# Nanobody mutations against a putative pterin-4-alpha-carbinolamine dehydratase

Target, a putative pterin-4-alpha-carbinolamine dehydratase from Bacillales: MAERLTDDEIQAALAKVPEWRLEEKTIWRRYRFPSFMEAVGFVNRVAEVAERRNHHPFISLDYKVVTLRLTSWHAGGLTQADFDEAAEFDALYGSAGQA

Starting nanobody, numbered sequentially rather than by an antibody scheme: QVQLVESGGGLVQTGDSLRLSCAASGRTSDILYMGWFRQAPGKERELVAAIDLRIGRKYYADFAKGRFTISRDNAKNMLYLRMSSLKPEDTAVYYCAALAAVYDGPYVSFKEYWGQGTQVTVSS

Backbone model:
Amino acid sequence: MAERLTDDEIQAALAKVPEWRLEEKTIWRRYRFPSFMEAVGFVNRVAEVAERRNHHPFISLDYKVVTLRLTSWHAGGLTQADFDEAAEFDALYGSAGQA
Amino acid sequence: QVQLVESGGGLVQTGDSLRLSCAASGRTSDILYMGWFRQAPGKERELVAAIDLRIGRKYYADFAKGRFTISRDNAKNMLYLRMSSLKPEDTAVYYCAALAAVYDGPYVSFKEYWGQGTQVTVSS
Repeated sequence: MAERLTDDEIQAALAKVPEWRLEEKTIWRRYRFPSFMEAVGFVNRVAEVAERRNHHPFISLDYKVVTLRLTSWHAGGLTQADFDEAAEFDALYGSAGQA
Repeated sequence: QVQLVESGGGLVQTGDSLRLSCAASGRTSDILYMGWFRQAPGKERELVAAIDLRIGRKYYADFAKGRFTISRDNAKNMLYLRMSSLKPEDTAVYYCAALAAVYDGPYVSFKEYWGQGTQVTVSS
């Protein structure tokens, strides 16, 4: 089982995903899209990553805006897995215009 | 709102088994995770076992693997922890806990809910 990160480790990990925000035992980010269908497409790609990692964010879709929230509540907070997945989601967003 | 009530704690001897129960009530459809945590005197609260209710994935602390089993009865909104091969170091207050989604219009946040705890004492 992945181990809960310390506050210092969380700050270091956040520096690698600067668009994500810390809220207690979770991290979250909003992703904005030019169209509803692009936002839906992003949600589908997020779902594929979540299934492969067996680590599922809370996903909110409000028209052209996707909000993702991650936690390792079972470990008592955040783990490296949360930040690794956040980084993969950011990479999906950075390449969304190519699909 | 979610309410959690534990039962089943008590005084047992090394090697005994014990089953803890947690009844959940209120807005239980919004619960994302449920779990058991414990706290011994002078120590931090620590995970014993948890379930991600969306996918059914179970998590166990290293000390619990092979000895404890978490399970859920969705129809009755009950969470269980079966503890076997109990040791004096398992002595603690055991808490049922849940993480639930809280909706405010289009926004969502998460809130933790905790039971009052049930004492488990394992004598040598």

All structures and outcomes here are computed predictions, with no binding measurements behind them.

## Round 1

Q: Should I expect the nanobody mutation Gly35Tyr to boost binding?

A: No, expect a steep decline, so the starting design remains the parent sequence. Gly35 in CDR1 grazes target Trp73, and the variant cannot be placed reliably on the target. There is probably no room for a ring here.

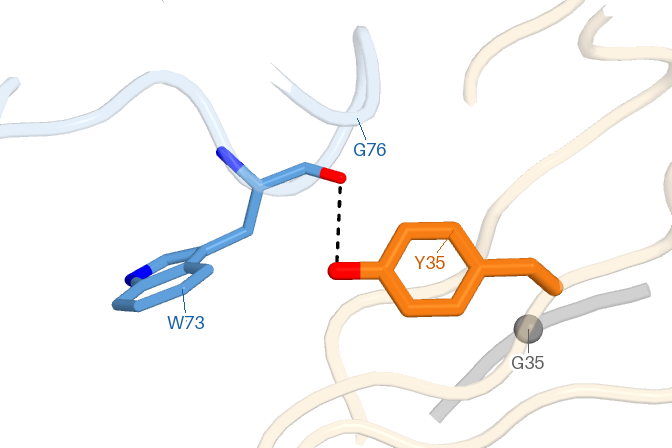
Gly35Tyr near target Trp73 and Gly76, with the old side chain gray, the new one orange and target residues blue. Here and below, any dashes link polar atoms that lie close in one sampled model; only those that persist from model to model count as bonds in the text.

## Round 2

Q: How is Ala97Tyr predicted to bind compared with the parent sequence?

A: Far more weakly, and it is discarded. The methyl group of Ala97 in CDR3 rests against target Trp73. With tyrosine, no convincing complex forms, suggesting that it takes space the tryptophan needs.

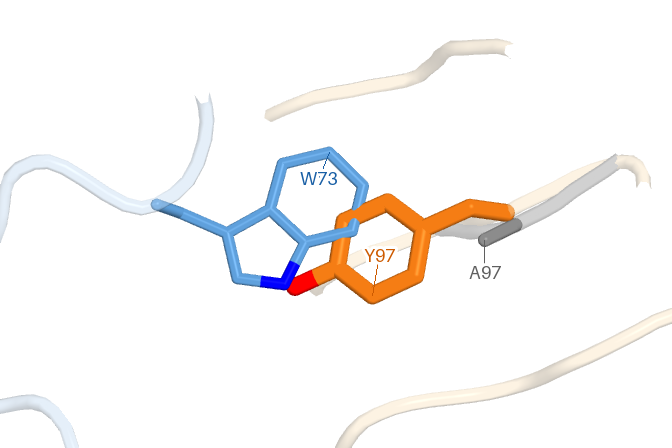
Ala97Tyr laid onto the earlier design's pose, beside target Trp73.

## Round 3

Q: What is the expected affinity change for Tyr59Trp/Glu112Asp?

A: An increase, and both mutations join the parent sequence. In CDR2, Trp59 keeps tyrosine's contact with target His74 and also reaches target Met1. In CDR3, the shorter Asp112 gives up packing against target Lys25 but keeps the salt bridge to it and the hydrogen bond to target Trp73. Binder Ala50 gains contact with that tryptophan too. Either mutation could be responsible.

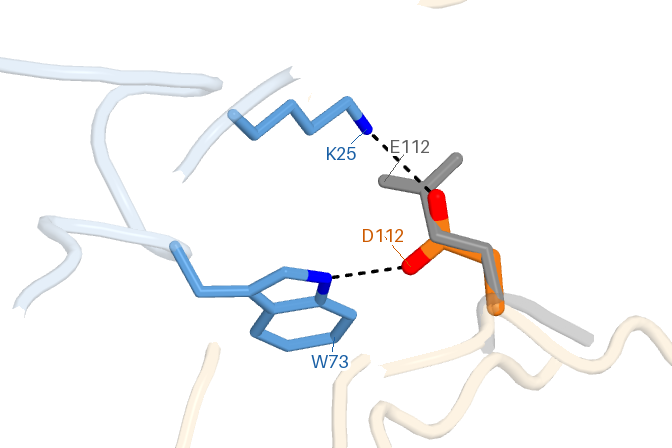
Glu112Asp with target Lys25 and Trp73.

## Round 4

Q: Should I expect Asp112Leu to boost binding?

A: No, expect a large decline, so Asp112 stays. Leucine can supply neither the charge that pairs with target Lys25 nor the side-chain hydrogen bond to target Trp73, which may be why the variant finds no dependable binding position.

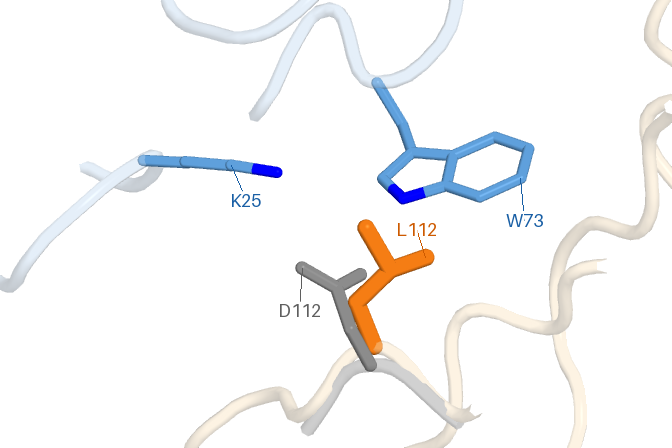
Asp112Leu laid onto the earlier design's pose, with target Lys25 and Trp73.

## Round 5

Q: How is Trp59Gln/Tyr103Phe predicted to bind compared with the parent sequence?

A: Much more weakly, and neither mutation is kept. Glutamine removes the ring lying against target His74, while phenylalanine strips a hydroxyl from CDR3 near target Phe58. Lost aromatic packing is a plausible cause, but the complex is uncertain and the two effects cannot be separated.

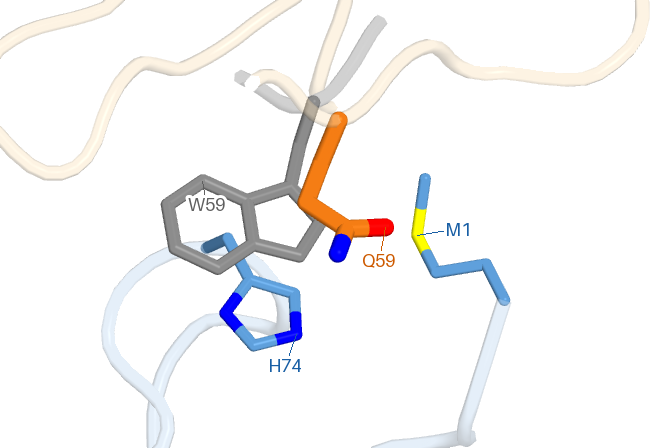
Trp59Gln with target Met1 and His74.

## Round 6

Q: What is the expected affinity change for Met34Ile/Arg57Tyr?

A: A decrease, so the parent sequence stands. Arg57 in CDR2 hydrogen-bonds to the backbone of target Asn54, whereas tyrosine only brushes that residue. Binder Ala50 also loses contact with target His74. Position 34 in CDR1 skims target Trp73 either way, making the lost bond the more visible suspect.

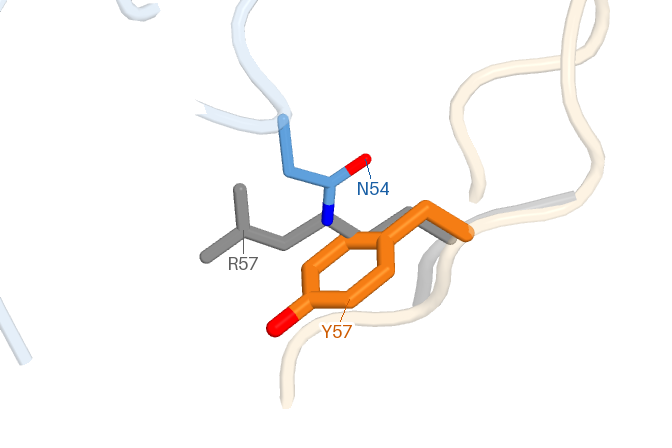
Arg57Tyr with target Asn54.

## Round 7

Q: Should I expect Arg57Glu/Ser109Met to boost binding?

A: No, expect a decline, and the pair is dropped. Glu57 still hydrogen-bonds to target Asn54, but the backbone bond is gone, perhaps because glutamate lacks arginine's donor groups. In CDR3, Met109 retains serine's faint contact with target Glu23 but not the one with target Arg69.

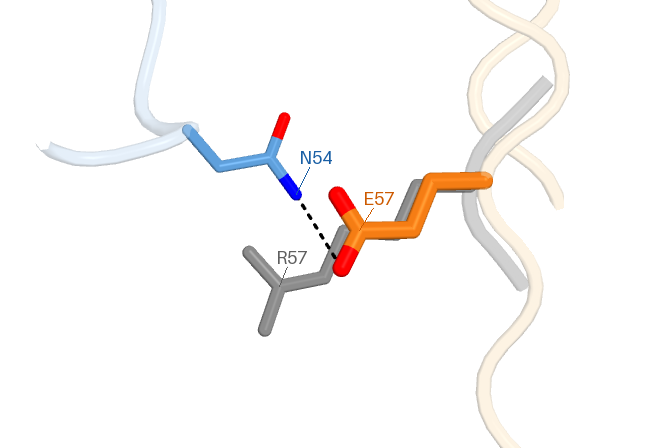
Arg57Glu with target Asn54.

## Round 8

Q: How is Leu32Val predicted to bind compared with the parent sequence?

A: About equally well, and Leu32 stays. Both hydrophobic side chains reach target Phe58 from CDR1. Elsewhere, binder Val108 gains packing against target Arg69 while binder Ala50 loses it against target Trp73 and His74, shifts that may offset each other.

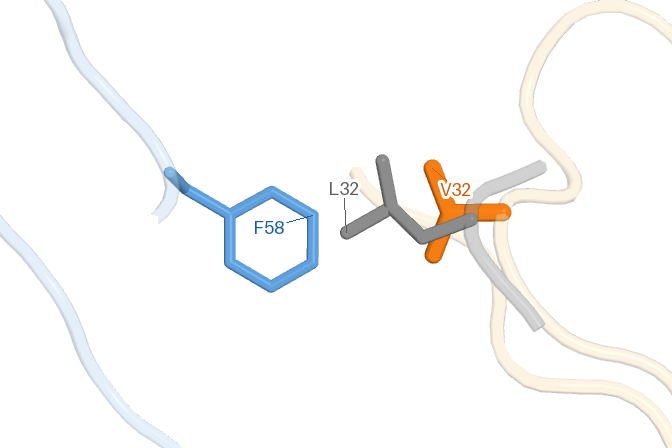
Leu32Val with target Phe58.

## Round 9

Q: What is the expected affinity change for Gly35Ser/Tyr107Ala/Ser109Gln?

A: A large decrease, and all three are rejected. Alanine removes a CDR3 ring that leans on target Arg30, serine adds bulk near target Trp73, and glutamine lengthens a side chain near target Glu23 and Arg69. No trustworthy structure shows which matters most.

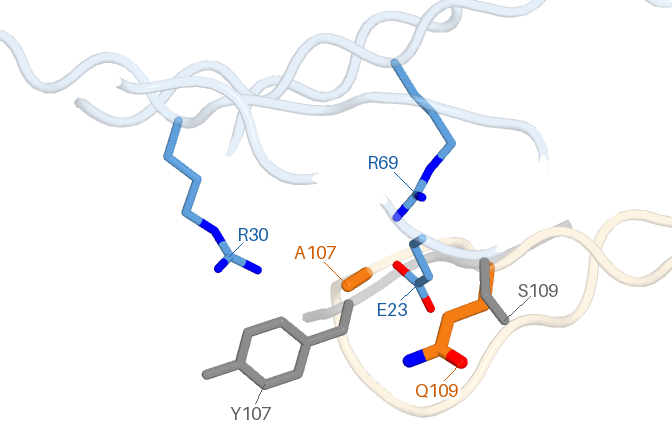
Tyr107Ala/Ser109Gln with target Glu23, Arg30 and Arg69.

## Round 10

Q: Should I expect Phe110Leu to boost binding?

A: Yes, a boost is predicted, and Leu110 enters the parent sequence. This CDR3 position nestles against target Thr26, Phe58 and Arg69 both before and after, so the contacts do not explain the gain. The smaller hydrophobic side chain may simply fit more comfortably.

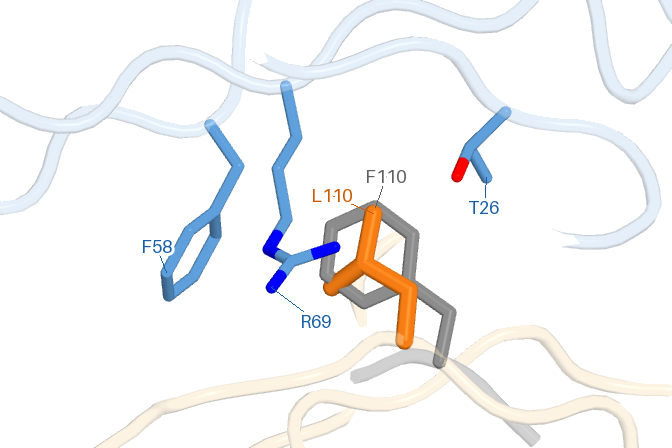
Phe110Leu with target Thr26, Phe58 and Arg69.

## Round 11

Q: How is Ile55Thr/Arg57Thr/Leu110Gln predicted to bind compared with the parent sequence?

A: Far more weakly, with no settled binding position, and nothing carries forward. Thr55 trims a CDR2 side chain touching target His56, Thr57 may be too short to reach the backbone of target Asn54, and Gln110 brings a polar amide toward target Phe58. Any of these could contribute.

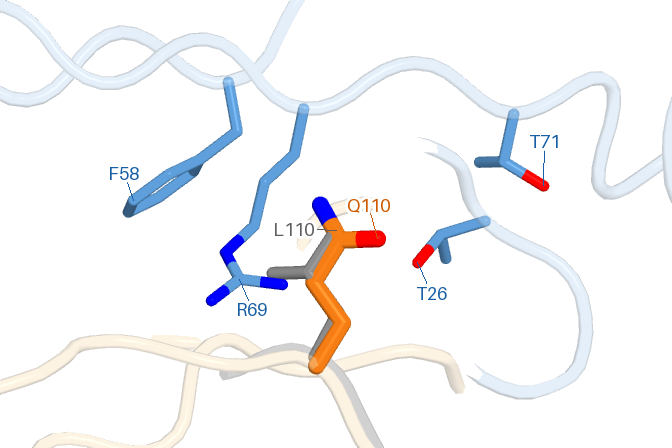
Leu110Gln laid onto the earlier design's pose, with target Thr26, Phe58, Arg69 and Thr71.

## Round 12

Q: What is the expected affinity change for Tyr33His/Trp59Tyr?

A: A decrease, leaving the parent sequence unchanged. His33 in CDR1 still meets target Trp73, and Tyr59 still meets target His74. However, binder Arg57 loses its hydrogen bond to the backbone of target Asn54, so one or both smaller rings may alter how CDR2 sits.

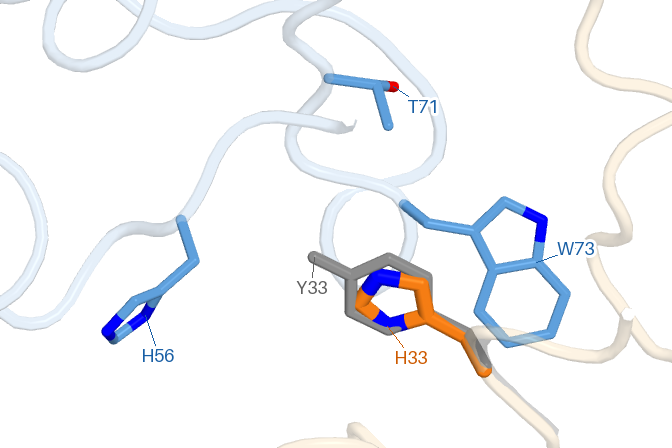
Tyr33His with target His56, Thr71 and Trp73.

## Round 13

Q: Should I expect Arg54Met/Arg57Leu to boost binding?

A: No, expect a sharp decline, so both CDR2 arginines stay. Arg54 hydrogen-bonds to the backbone of target His56 and Pro57, and Arg57 to that of target Asn54. Hydrophobic side chains cannot donate these bonds, a likely reason no credible complex emerges.

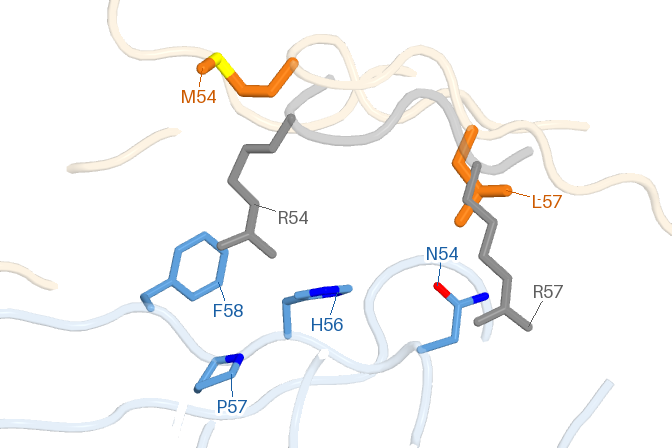
Arg54Met/Arg57Leu with target Asn54, His56, Pro57 and Phe58.

## Round 14

Q: How is Tyr107Phe predicted to bind compared with the parent sequence?

A: Much the same, and Tyr107 is retained. Without the hydroxyl, packing against target Arg30 fades to a light touch, suggesting that neither the hydroxyl nor that close contact contributes much here.

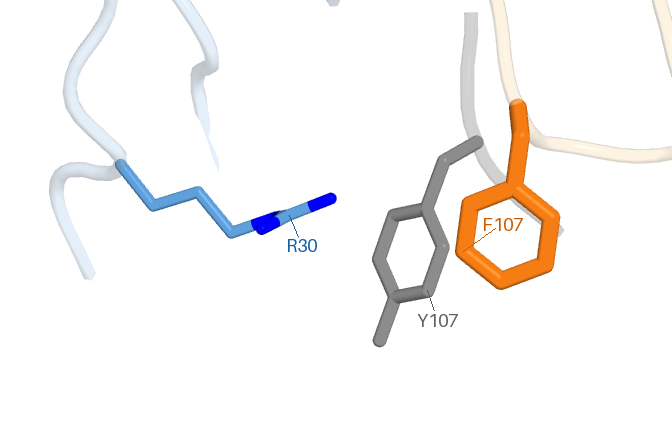
Tyr107Phe with target Arg30.

## Round 15

Q: What is the expected affinity change for Tyr33His alone?

A: None to speak of, and Tyr33 stays. Either ring lies against target Trp73. This suggests that the decline in round 12 comes from Trp59Tyr, alone or in combination with His33.

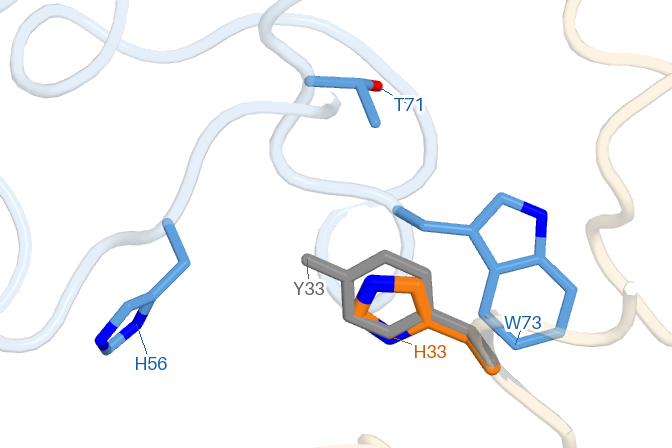
Tyr33His beside target His56, Thr71 and Trp73.

## Round 16

Q: Should I expect Met34Trp/Ala50Tyr/Ile55His to boost binding?

A: No, expect a large decline, and the set is discarded. Small Ala50 in CDR2 fits against target Trp73 and His74, binder Met34 skims the same tryptophan, and binder Ile55 meets target His56. Three new rings probably crowd this patch, though the variant's placement is too uncertain to tell.

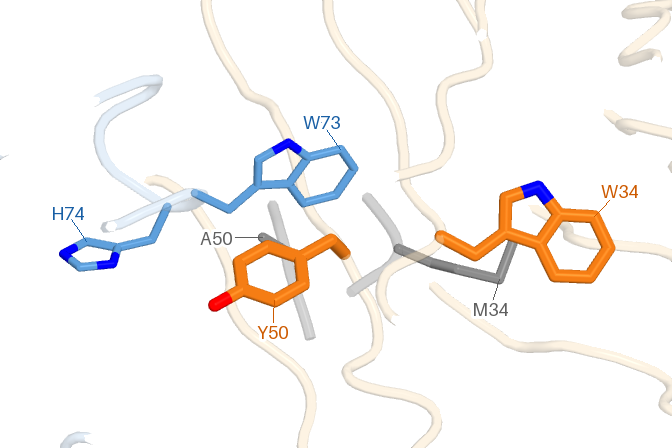
Met34Trp/Ala50Tyr with target Trp73 and His74.

## Round 17

Q: How is Trp59Tyr/Tyr103Ile predicted to bind compared with the parent sequence?

A: Much more weakly, so neither is adopted. Tyr59 keeps contact with target His74, but Ile103 loses tyrosine's slight touch on target Phe58. Binder Arg54 and Arg57 lose their bonds to the target backbone. Meanwhile, framework residues Phe37 and Leu47 meet target Gly76 and Ala75 respectively, and binder Glu44 forms a salt bridge with target Arg4. The nanobody seems to shift, gaining contacts that fail to replace its CDR2 anchors.

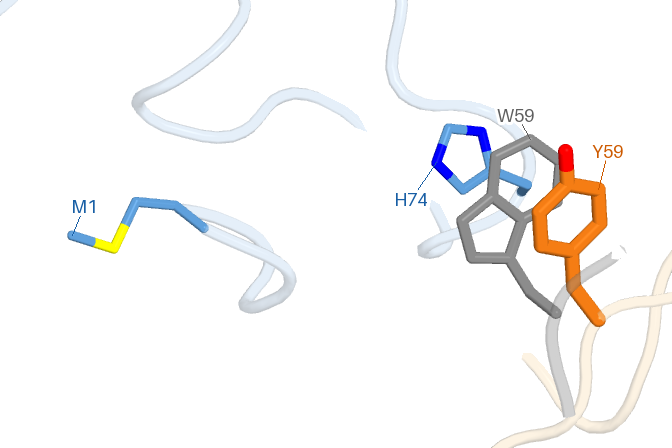
Trp59Tyr with target Met1 and His74.

## Round 18

Q: What is the expected affinity change for Gly35Met/Arg57Glu?

A: A large decrease, with no well-defined complex, and the parent sequence stands. Methionine adds bulk near target Trp73, while glutamate replaces the arginine bonded to target Asn54. The milder decline with Arg57Glu in round 7 hints that crowding at position 35 adds harm, although the backgrounds differ.

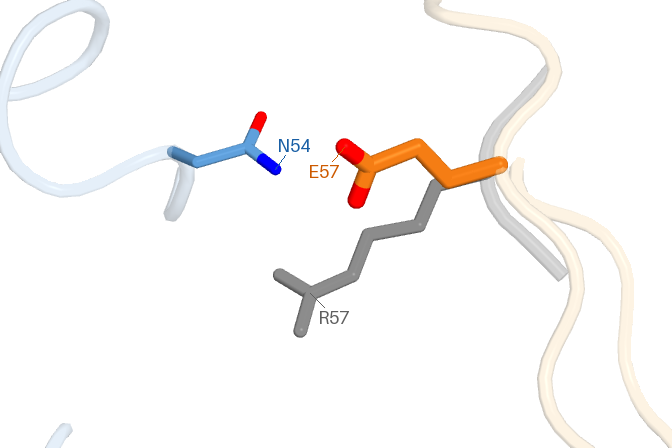
Arg57Glu laid onto the earlier design's pose, beside target Asn54.

## Round 19

Q: Should I expect Ile55Thr/Val108Ile/Ser109Arg to boost binding?

A: Yes, a boost is predicted, and all three are kept. Thr55 still meets target His56. Ile108 in CDR3 preserves valine's packing against target Phe58 and its backbone hydrogen bond to target Arg69. Arg109, like serine, only grazes target Glu23 and Arg69. These unchanged contacts leave the gain unexplained, though fuller packing by isoleucine or arginine's attraction to the glutamate might help.

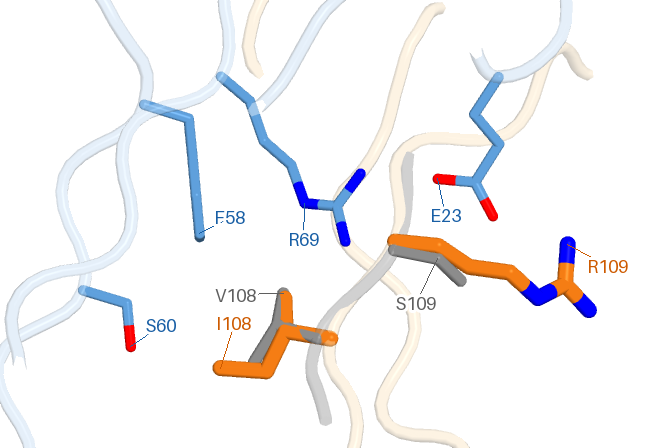
Val108Ile/Ser109Arg with target Glu23, Phe58, Ser60 and Arg69.

## What this target wants

The best design carries Ile55Thr/Tyr59Trp/Val108Ile/Ser109Arg/Phe110Leu/Glu112Asp. It is predicted to bind far better than the start, with moderate confidence in its modelled interface.

Final sequence: QVQLVESGGGLVQTGDSLRLSCAASGRTSDILYMGWFRQAPGKERELVAAIDLRTGRKWYADFAKGRFTISRDNAKNMLYLRMSSLKPEDTAVYYCAALAAVYDGPYIRLKDYWGQGTQVTVSS

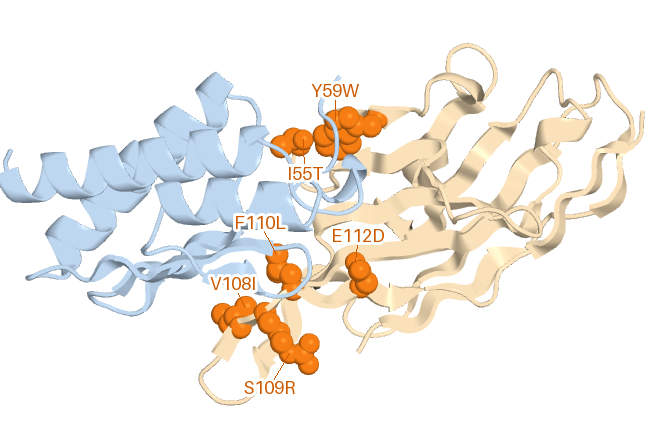
The final complex, with the target pale blue, the binder pale orange and side chains that differ from the start as orange spheres.

The predictions favor a snug site for target Trp73, lined by binder Tyr33, Phe37, Ala50, Ala97 and Leu99, with Gly35 left small and histidine tolerated at 33. Next door, target His74 appears best served by binder Trp59. Target Phe58 takes aliphatic side chains at binder positions 32, 101, 108 and 110, with leucine preferred to phenylalanine at 110.

The favored polar anchors are binder Arg54 and Arg57, which bond to the target backbone, and an acidic residue at binder position 112 for target Lys25 and Trp73. The predictions argue against enlarging binder positions 35 or 97 and against making 112 hydrophobic. On the weaker evidence of combined mutations, they also discourage enlarging binder Ala50, making Leu110 polar, or replacing Tyr103 or either anchoring arginine.